Scientist: The target is the gp53-like domain-containing protein from Pectobacterium cacticida.

Target sequence: MAKQRCSITTVNVGFGKVRLQENGYQKLPSGLVIQWGIVENVSFSNRQQNITFPISFPTAVVFVRPTILGNIDLVDDTASIECYSMTTSGFVAYNIGDRNPASYMWMAMGY

Starting binder: VEVSERDARELEEASEDLFEAALRANASGSSGGNYDFDRAFQRWRDIILRLLRDARRRERRERRRRQ

Here is the predicted structure of the unmutated complex.
Amino acid sequence: MAKQRCSITTVNVGFGKVRLQENGYQKLPSGLVIQWGIVENVSFSNRQQNITFPISFPTAVVFVRPTILGNIDLVDDTASIECYSMTTSGFVAYNIGDRNPASYMWMAMGY
Amino acid sequence: VEVSERDARELEEASEDLFEAALRANASGSSGGNYDFDRAFQRWRDIILRLLRDARRRERRERRRRQ
Repeated sequence: MAKQRCSITTVNVGFGKVRLQENGYQKLPSGLVIQWGIVENVSFSNRQQNITFPISFPTAVVFVRPTILGNIDLVDDTASIECYSMTTSGFVAYNIGDRNPASYMWMAMGY
Repeated sequence: VEVSERDARELEEASEDLFEAALRANASGSSGGNYDFDRAFQRWRDIILRLLRDARRRERRERRRRQ
């Protein structure tokens, strides 16, 4: 039986390739790559997440930026995600805040 | 599921603006420059989330899941 809701969408456009899904990427004509993902079920007992990028950056990751997703428990913005150990293939995220966001989105830029 | 040329262009522009804002924030020493980065990031994020929602709807209809 089919696995139902397909969360994977891949598109090819004249400006580069876009893989549109919850963990996806966009390649720009300039060579820049932007990738993103959504992490759920964050808790104080599971503060660390090891993230693998949808594709490896060809040369380097420039930086990773997390953001709290939606109006979860922290509209006051006290949750804070730090990103470490960045490589072309992934990074480690750790919730250093005093609130649990339950979920967040990360974005990575590189080339 | 497809992203229209117009949507792809909108996302590309937002992504380029975000990258430039990130470079400026890094060069200017964090707190003051982060305002422009935060705005650009929120715009980019909102575009991504909208496109994901629209793509899921379109995928269901266009795939003719029942056939």

Colleague: All structures and outcomes here are computed predictions, untested by experiment.

Scientist: Is binding lower or higher after L11T/S15L?

Colleague: Far lower, as predicted. Binder L11 rests against target Q26, while binder S15 hydrogen-bonds to it and touches target L28 and I34. Leucine cannot make that bond, which may contribute, but the variant has no reliable placement.

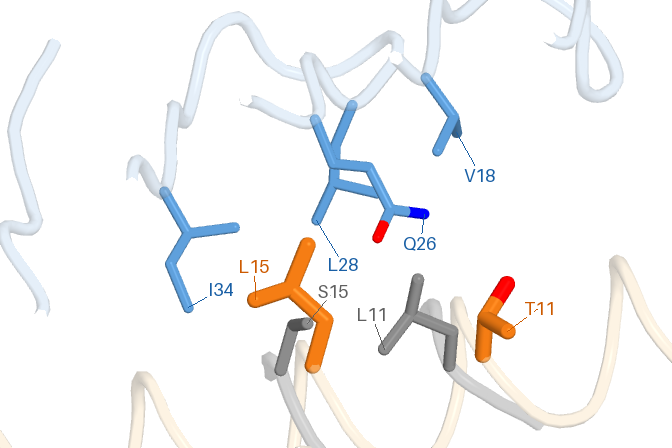
S15L and L11T near target V18, Q26, L28 and I34, with old side chains gray, new ones orange and target residues blue. Throughout, dashed lines are the polar contacts of just the one model drawn; the text goes by what most predictions agree on, which may be fewer bonds.

Scientist: What is the expected effect of E5A/L18E?

Colleague: It should diminish binding. The binder's E5 only grazes the target, but its L18 sits on target M107 and M109. A charge probably suits those methionines poorly, though the new pose is uncertain.

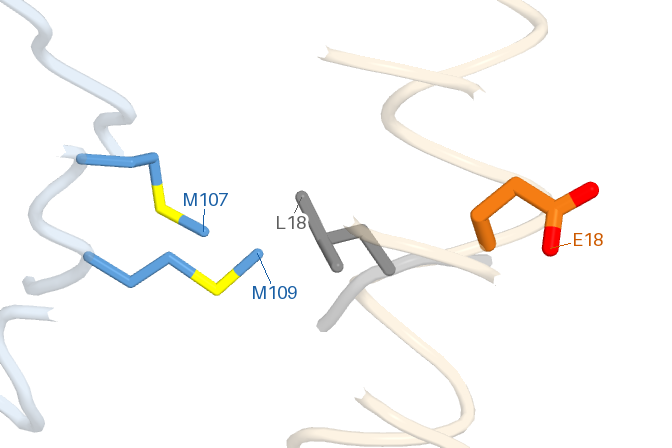
L18E beside target M107 and M109.

Scientist: Could L52E/A55E cost the binder some grip?

Colleague: Yes, the predicted grip loosens. Binder L52 lies against target L20 and Q21, while A55 has no stable partner. Losing nonpolar cover may matter, but no dependable pose emerges.

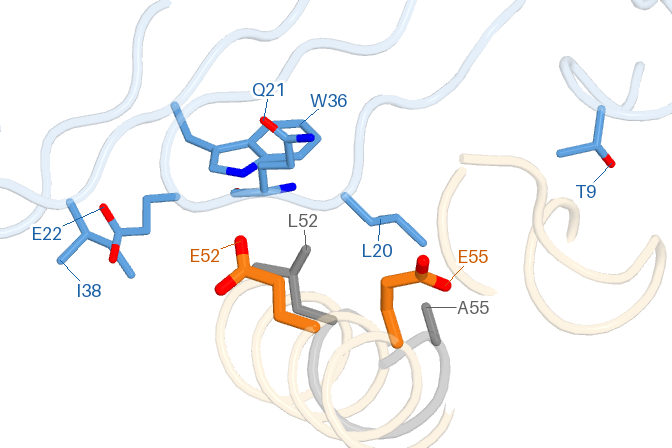
L52E and A55E near target L20, Q21 and E22.

Scientist: Good or bad for binding: V3M/F37E?

Colleague: Good, by prediction, so this becomes the working design. Binder residue 3, in a loop, moves from target L20 to V18. In the second helix, residue 37 trades packing against target F63, R65 and M107 for a salt bridge with R65. Charge pairing plausibly helps, though either mutation could be responsible.

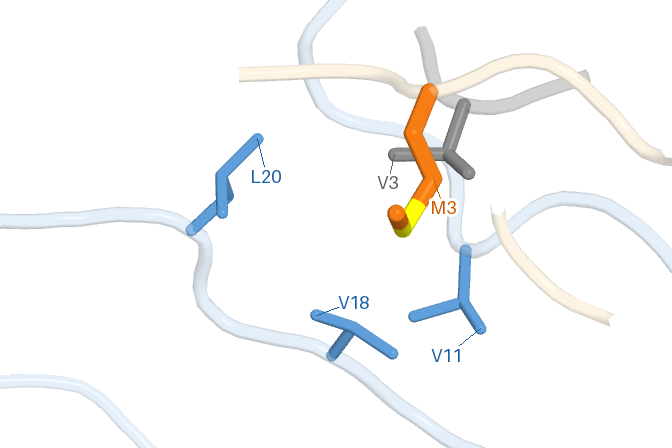
V3M near target V11, V18 and L20.

Scientist: Where does F19M/F41A stand relative to the working design?

Colleague: Far behind in predicted binding. Binder M19 keeps target L32 and M109, but A41 holds only target R65 and M107, losing T67. The pose shifts: binder R45 gains a hydrogen bond to the backbone of target I68, while binder M3 and L18 lose contacts. Removing the ring at 41 may unseat the helix.

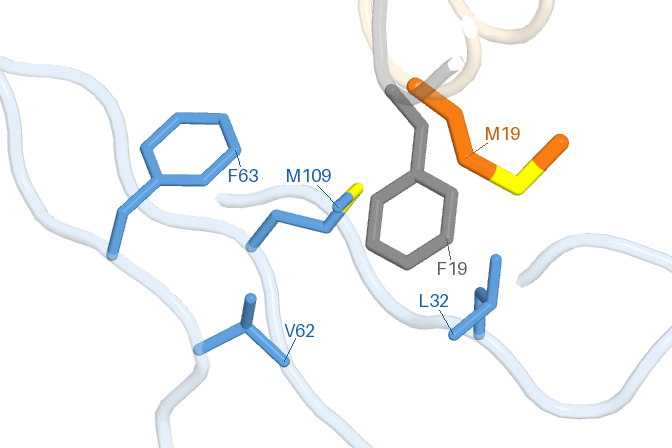
F19M near target L32, F63 and M109.

Scientist: Does E5Y/S15N/F19I/I48F lower or raise binding?

Colleague: It lowers predicted binding greatly. Binder S15 bonds to target Q26, binder F19 covers target L32 and M109, and binder I48 meets target W36 and M105. Larger residues at 15 or 48 might crowd the interface, but without a trustworthy pose the cause stays open.

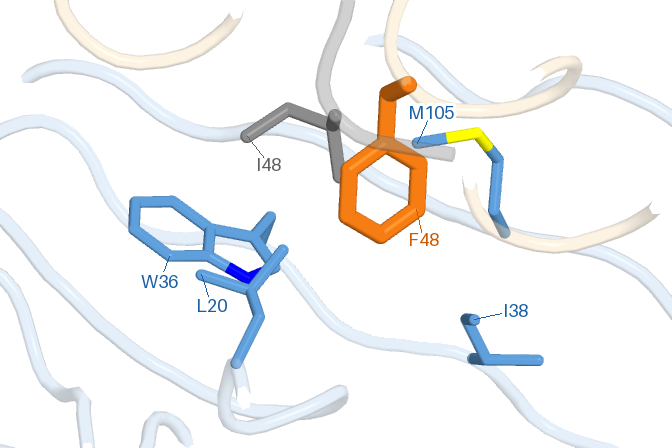
I48F near target W36 and M105.

Scientist: What should I expect from W44F/L52A?

Colleague: Greatly diminished binding is expected. Binder W44 spans target I34, W36, M105 and M107, and binder L52 covers target L20, Q21 and E22. Both replacements are smaller and may leave gaps, although the variant cannot be placed reliably.

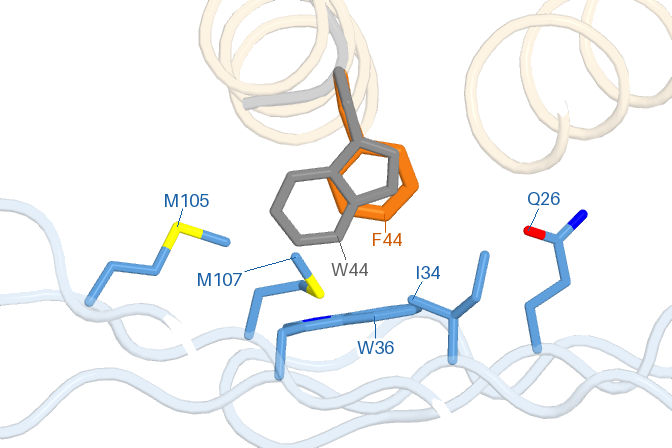
W44F, laid onto the earlier design's pose, near target I34, W36, M105 and M107.

Scientist: Could A22V/N26L/I48V/L51Q weaken the grip?

Colleague: No, the predicted grip tightens, and these mutations join the working design. Binder V22 keeps alanine's contact with target F63 and adds M109, perhaps filling nonpolar space. Binder residue 26, previously unengaged, brushes target V62. Binder V48 retains target W36 and M105, and binder Q51 retains target L20. Their separate contributions are unknown.

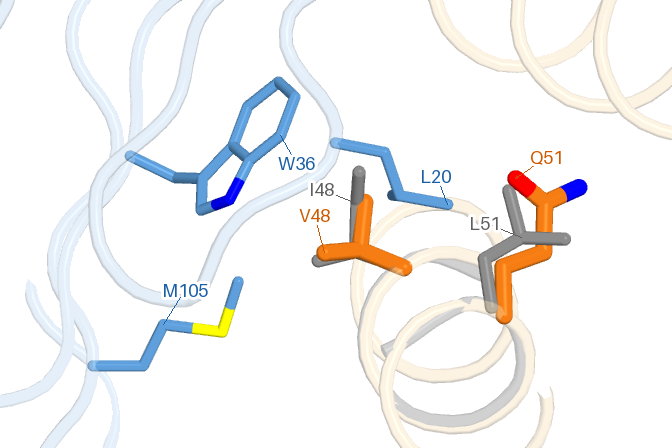
I48V and L51Q near target L20, W36 and M105.

Scientist: Is E12T/Q42A good or bad?

Colleague: Good for predicted binding, and it is carried forward. Binder E12 leans on target P29, whereas T12 nestles against target F15 and hydrogen-bonds to its backbone and to target Q26. A short hydroxyl side chain seems well suited here. Binder residue 42 has no lasting contact either way. Binder L11 also gains target V18 and binder E37 gains target F63, while binder A8 leaves target V13.

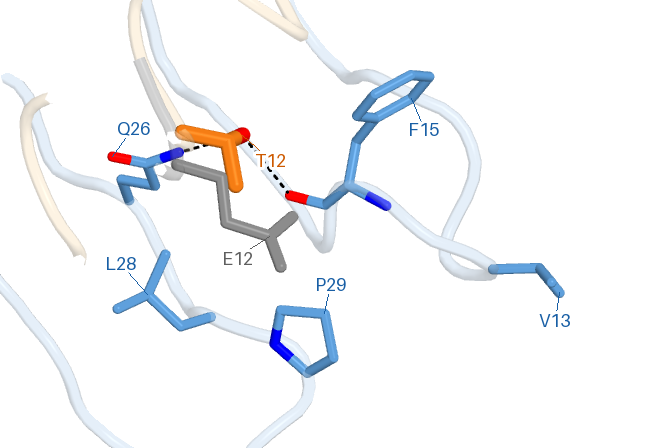
E12T near target F15, Q26 and P29.

Scientist: How does E2D/E16R/L18F/V48A compare with the working design?

Colleague: It falls far behind in the predictions. Binder residue 2 stays unengaged. Binder F18 adds target F63 and M107 to M109, but binder R16 loses target L28, and binder A48 leaves target W36 and scarcely reaches M105. Binder L11 and E37 lose packing too. Gains at one position apparently cannot offset the rest.

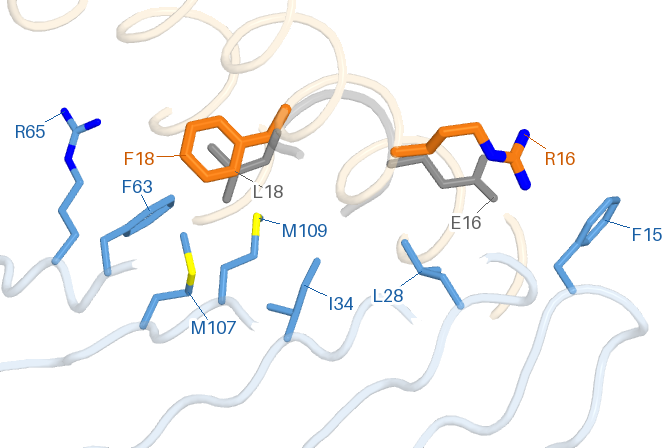
L18F and E16R near target L28, F63, M107 and M109.

Scientist: Is binding lower or higher with M3F/L11I/T12Y/F19V?

Colleague: Much lower, as modelled. Binder F3 adds target V11 and L20, and binder V19 keeps its partners, but I11 only skims target V18, L20 and Q26. Binder Y12 lies against target F15, L28 and P29 without threonine's hydrogen bonds, a plausible cost.

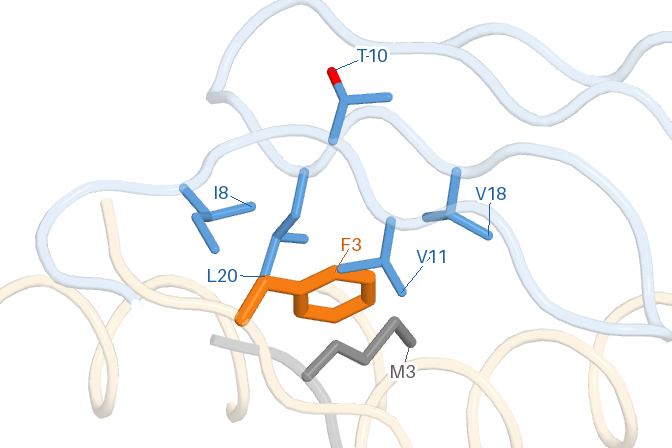
M3F near target V11, V18 and L20.

Scientist: What is the expected effect of V1K/L26M/S31N/F41S?

Colleague: Binding is expected to diminish. Binder K1 gains a backbone hydrogen bond to target T9, and binder M26 settles on target V62, while N31 loses a faint contact. Binder S41 gives up target T67 and M107 and hardly reaches R65, which may outweigh the gains.

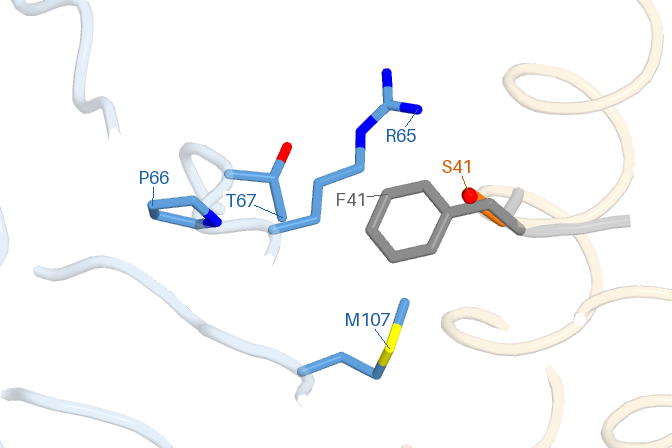
F41S near target R65, T67 and M107.

Scientist: Could R9M/L11I/L49P/L52I cost some grip?

Colleague: Yes, the modelled grip loosens sharply. Binder M9 keeps target F15, but I11 loses target V18, P49 loses target M105, and I52 loses target E22. Proline also lacks the backbone NH that a helix needs, so it may distort the second helix.

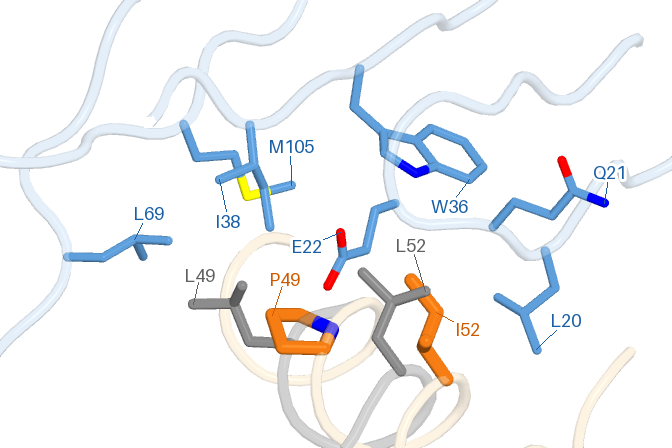
L52I and L49P near target L20, E22 and M105.

Scientist: Good or bad: F19A/G33S?

Colleague: Neither, by prediction, so the working design stays. Binder A19 loses target L32 but keeps M109, and binder loop residue 33 remains unengaged. The ring at 19 seems dispensable, so earlier losses involving it may stem from the accompanying mutations.

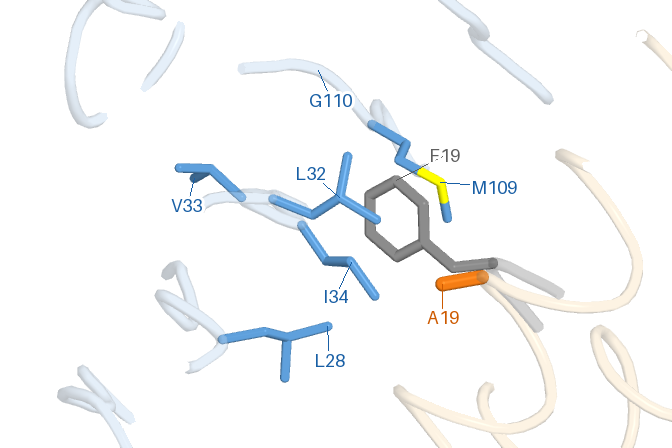
F19A near target L32 and M109.

Scientist: Where does E2N/S31G/F41M/L49K stand?

Colleague: Behind the working design in predicted binding. The binder's loop mutations change little contact, and its M41 keeps phenylalanine's partners. Binder K49 swaps target M105 for packing and a hydrogen bond at the backbone of target L69. Binder D38 loses its salt bridge to target R65, and binder E37 leaves target F63, possibly explaining the drop.

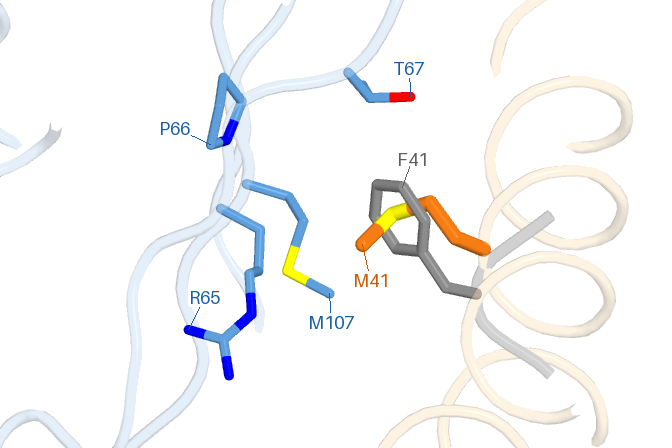
F41M near target R65, T67 and M107.

Scientist: Is binding lower or higher after F41Y/R56I?

Colleague: Lower, as computed. Binder Y41 keeps the same partners, but I56 exchanges a salt bridge with target E22 for contact with target C6. Binder R45 also loses its hydrogen bond to target T67, and binder E37 leaves target F63. The lost polar pairings may be the cost.

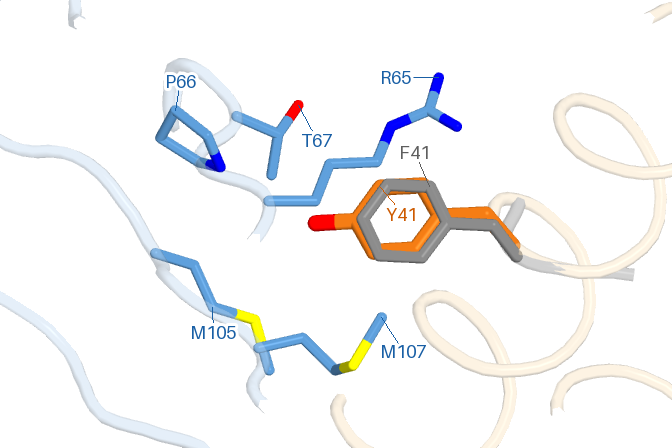
F41Y near target R65, T67 and M107.

Scientist: Which design is best overall?

Colleague: The one carrying V3M/E12T/A22V/N26L/F37E/Q42A/I48V/L51Q. It has a confidently modelled interface and far better predicted binding than the start.

Final binder: VEMSERDARELTEASEDLFEAVLRALASGSSGGNYDEDRAFARWRDIVLRQLRDARRRERRERRRRQ

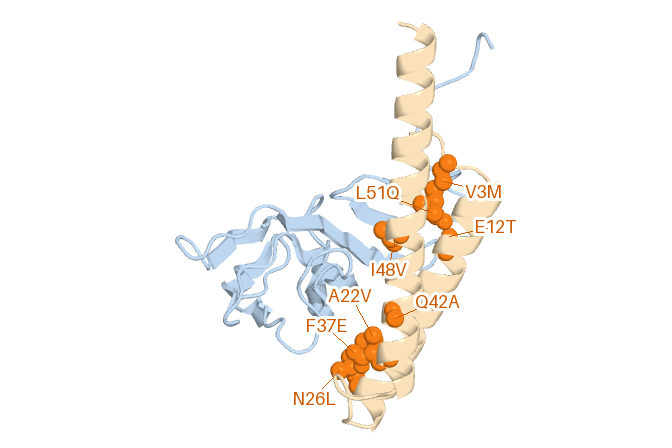
The final complex, with the target pale blue, the binder pale orange and side chains that differ from the start as orange spheres.

Scientist: What does this target want from a binder?

Colleague: The predictions favor nonpolar cover over its strands, although mutations come in groups, so individual preferences are inferences. Binder W44 and F41 supply aromatic bulk across target I34, W36, M105, M107 and T67. Binder L11, L18, V22, V48, L49 and L52 add medium-sized aliphatic contacts, while position 19 tolerates alanine.

They also favor polar partners around that patch: small hydroxyls at binder 12 and 15 for target Q26 and the F15 backbone, acids at binder 37 and 38 for target R65, and arginines at binder 45 and 56 for target T67 and E22.

They argue against charges at binder 18 or 52, bulk at 12 or 15, shrinking 41 or 44, alanine or phenylalanine at 48, and proline inside the second helix.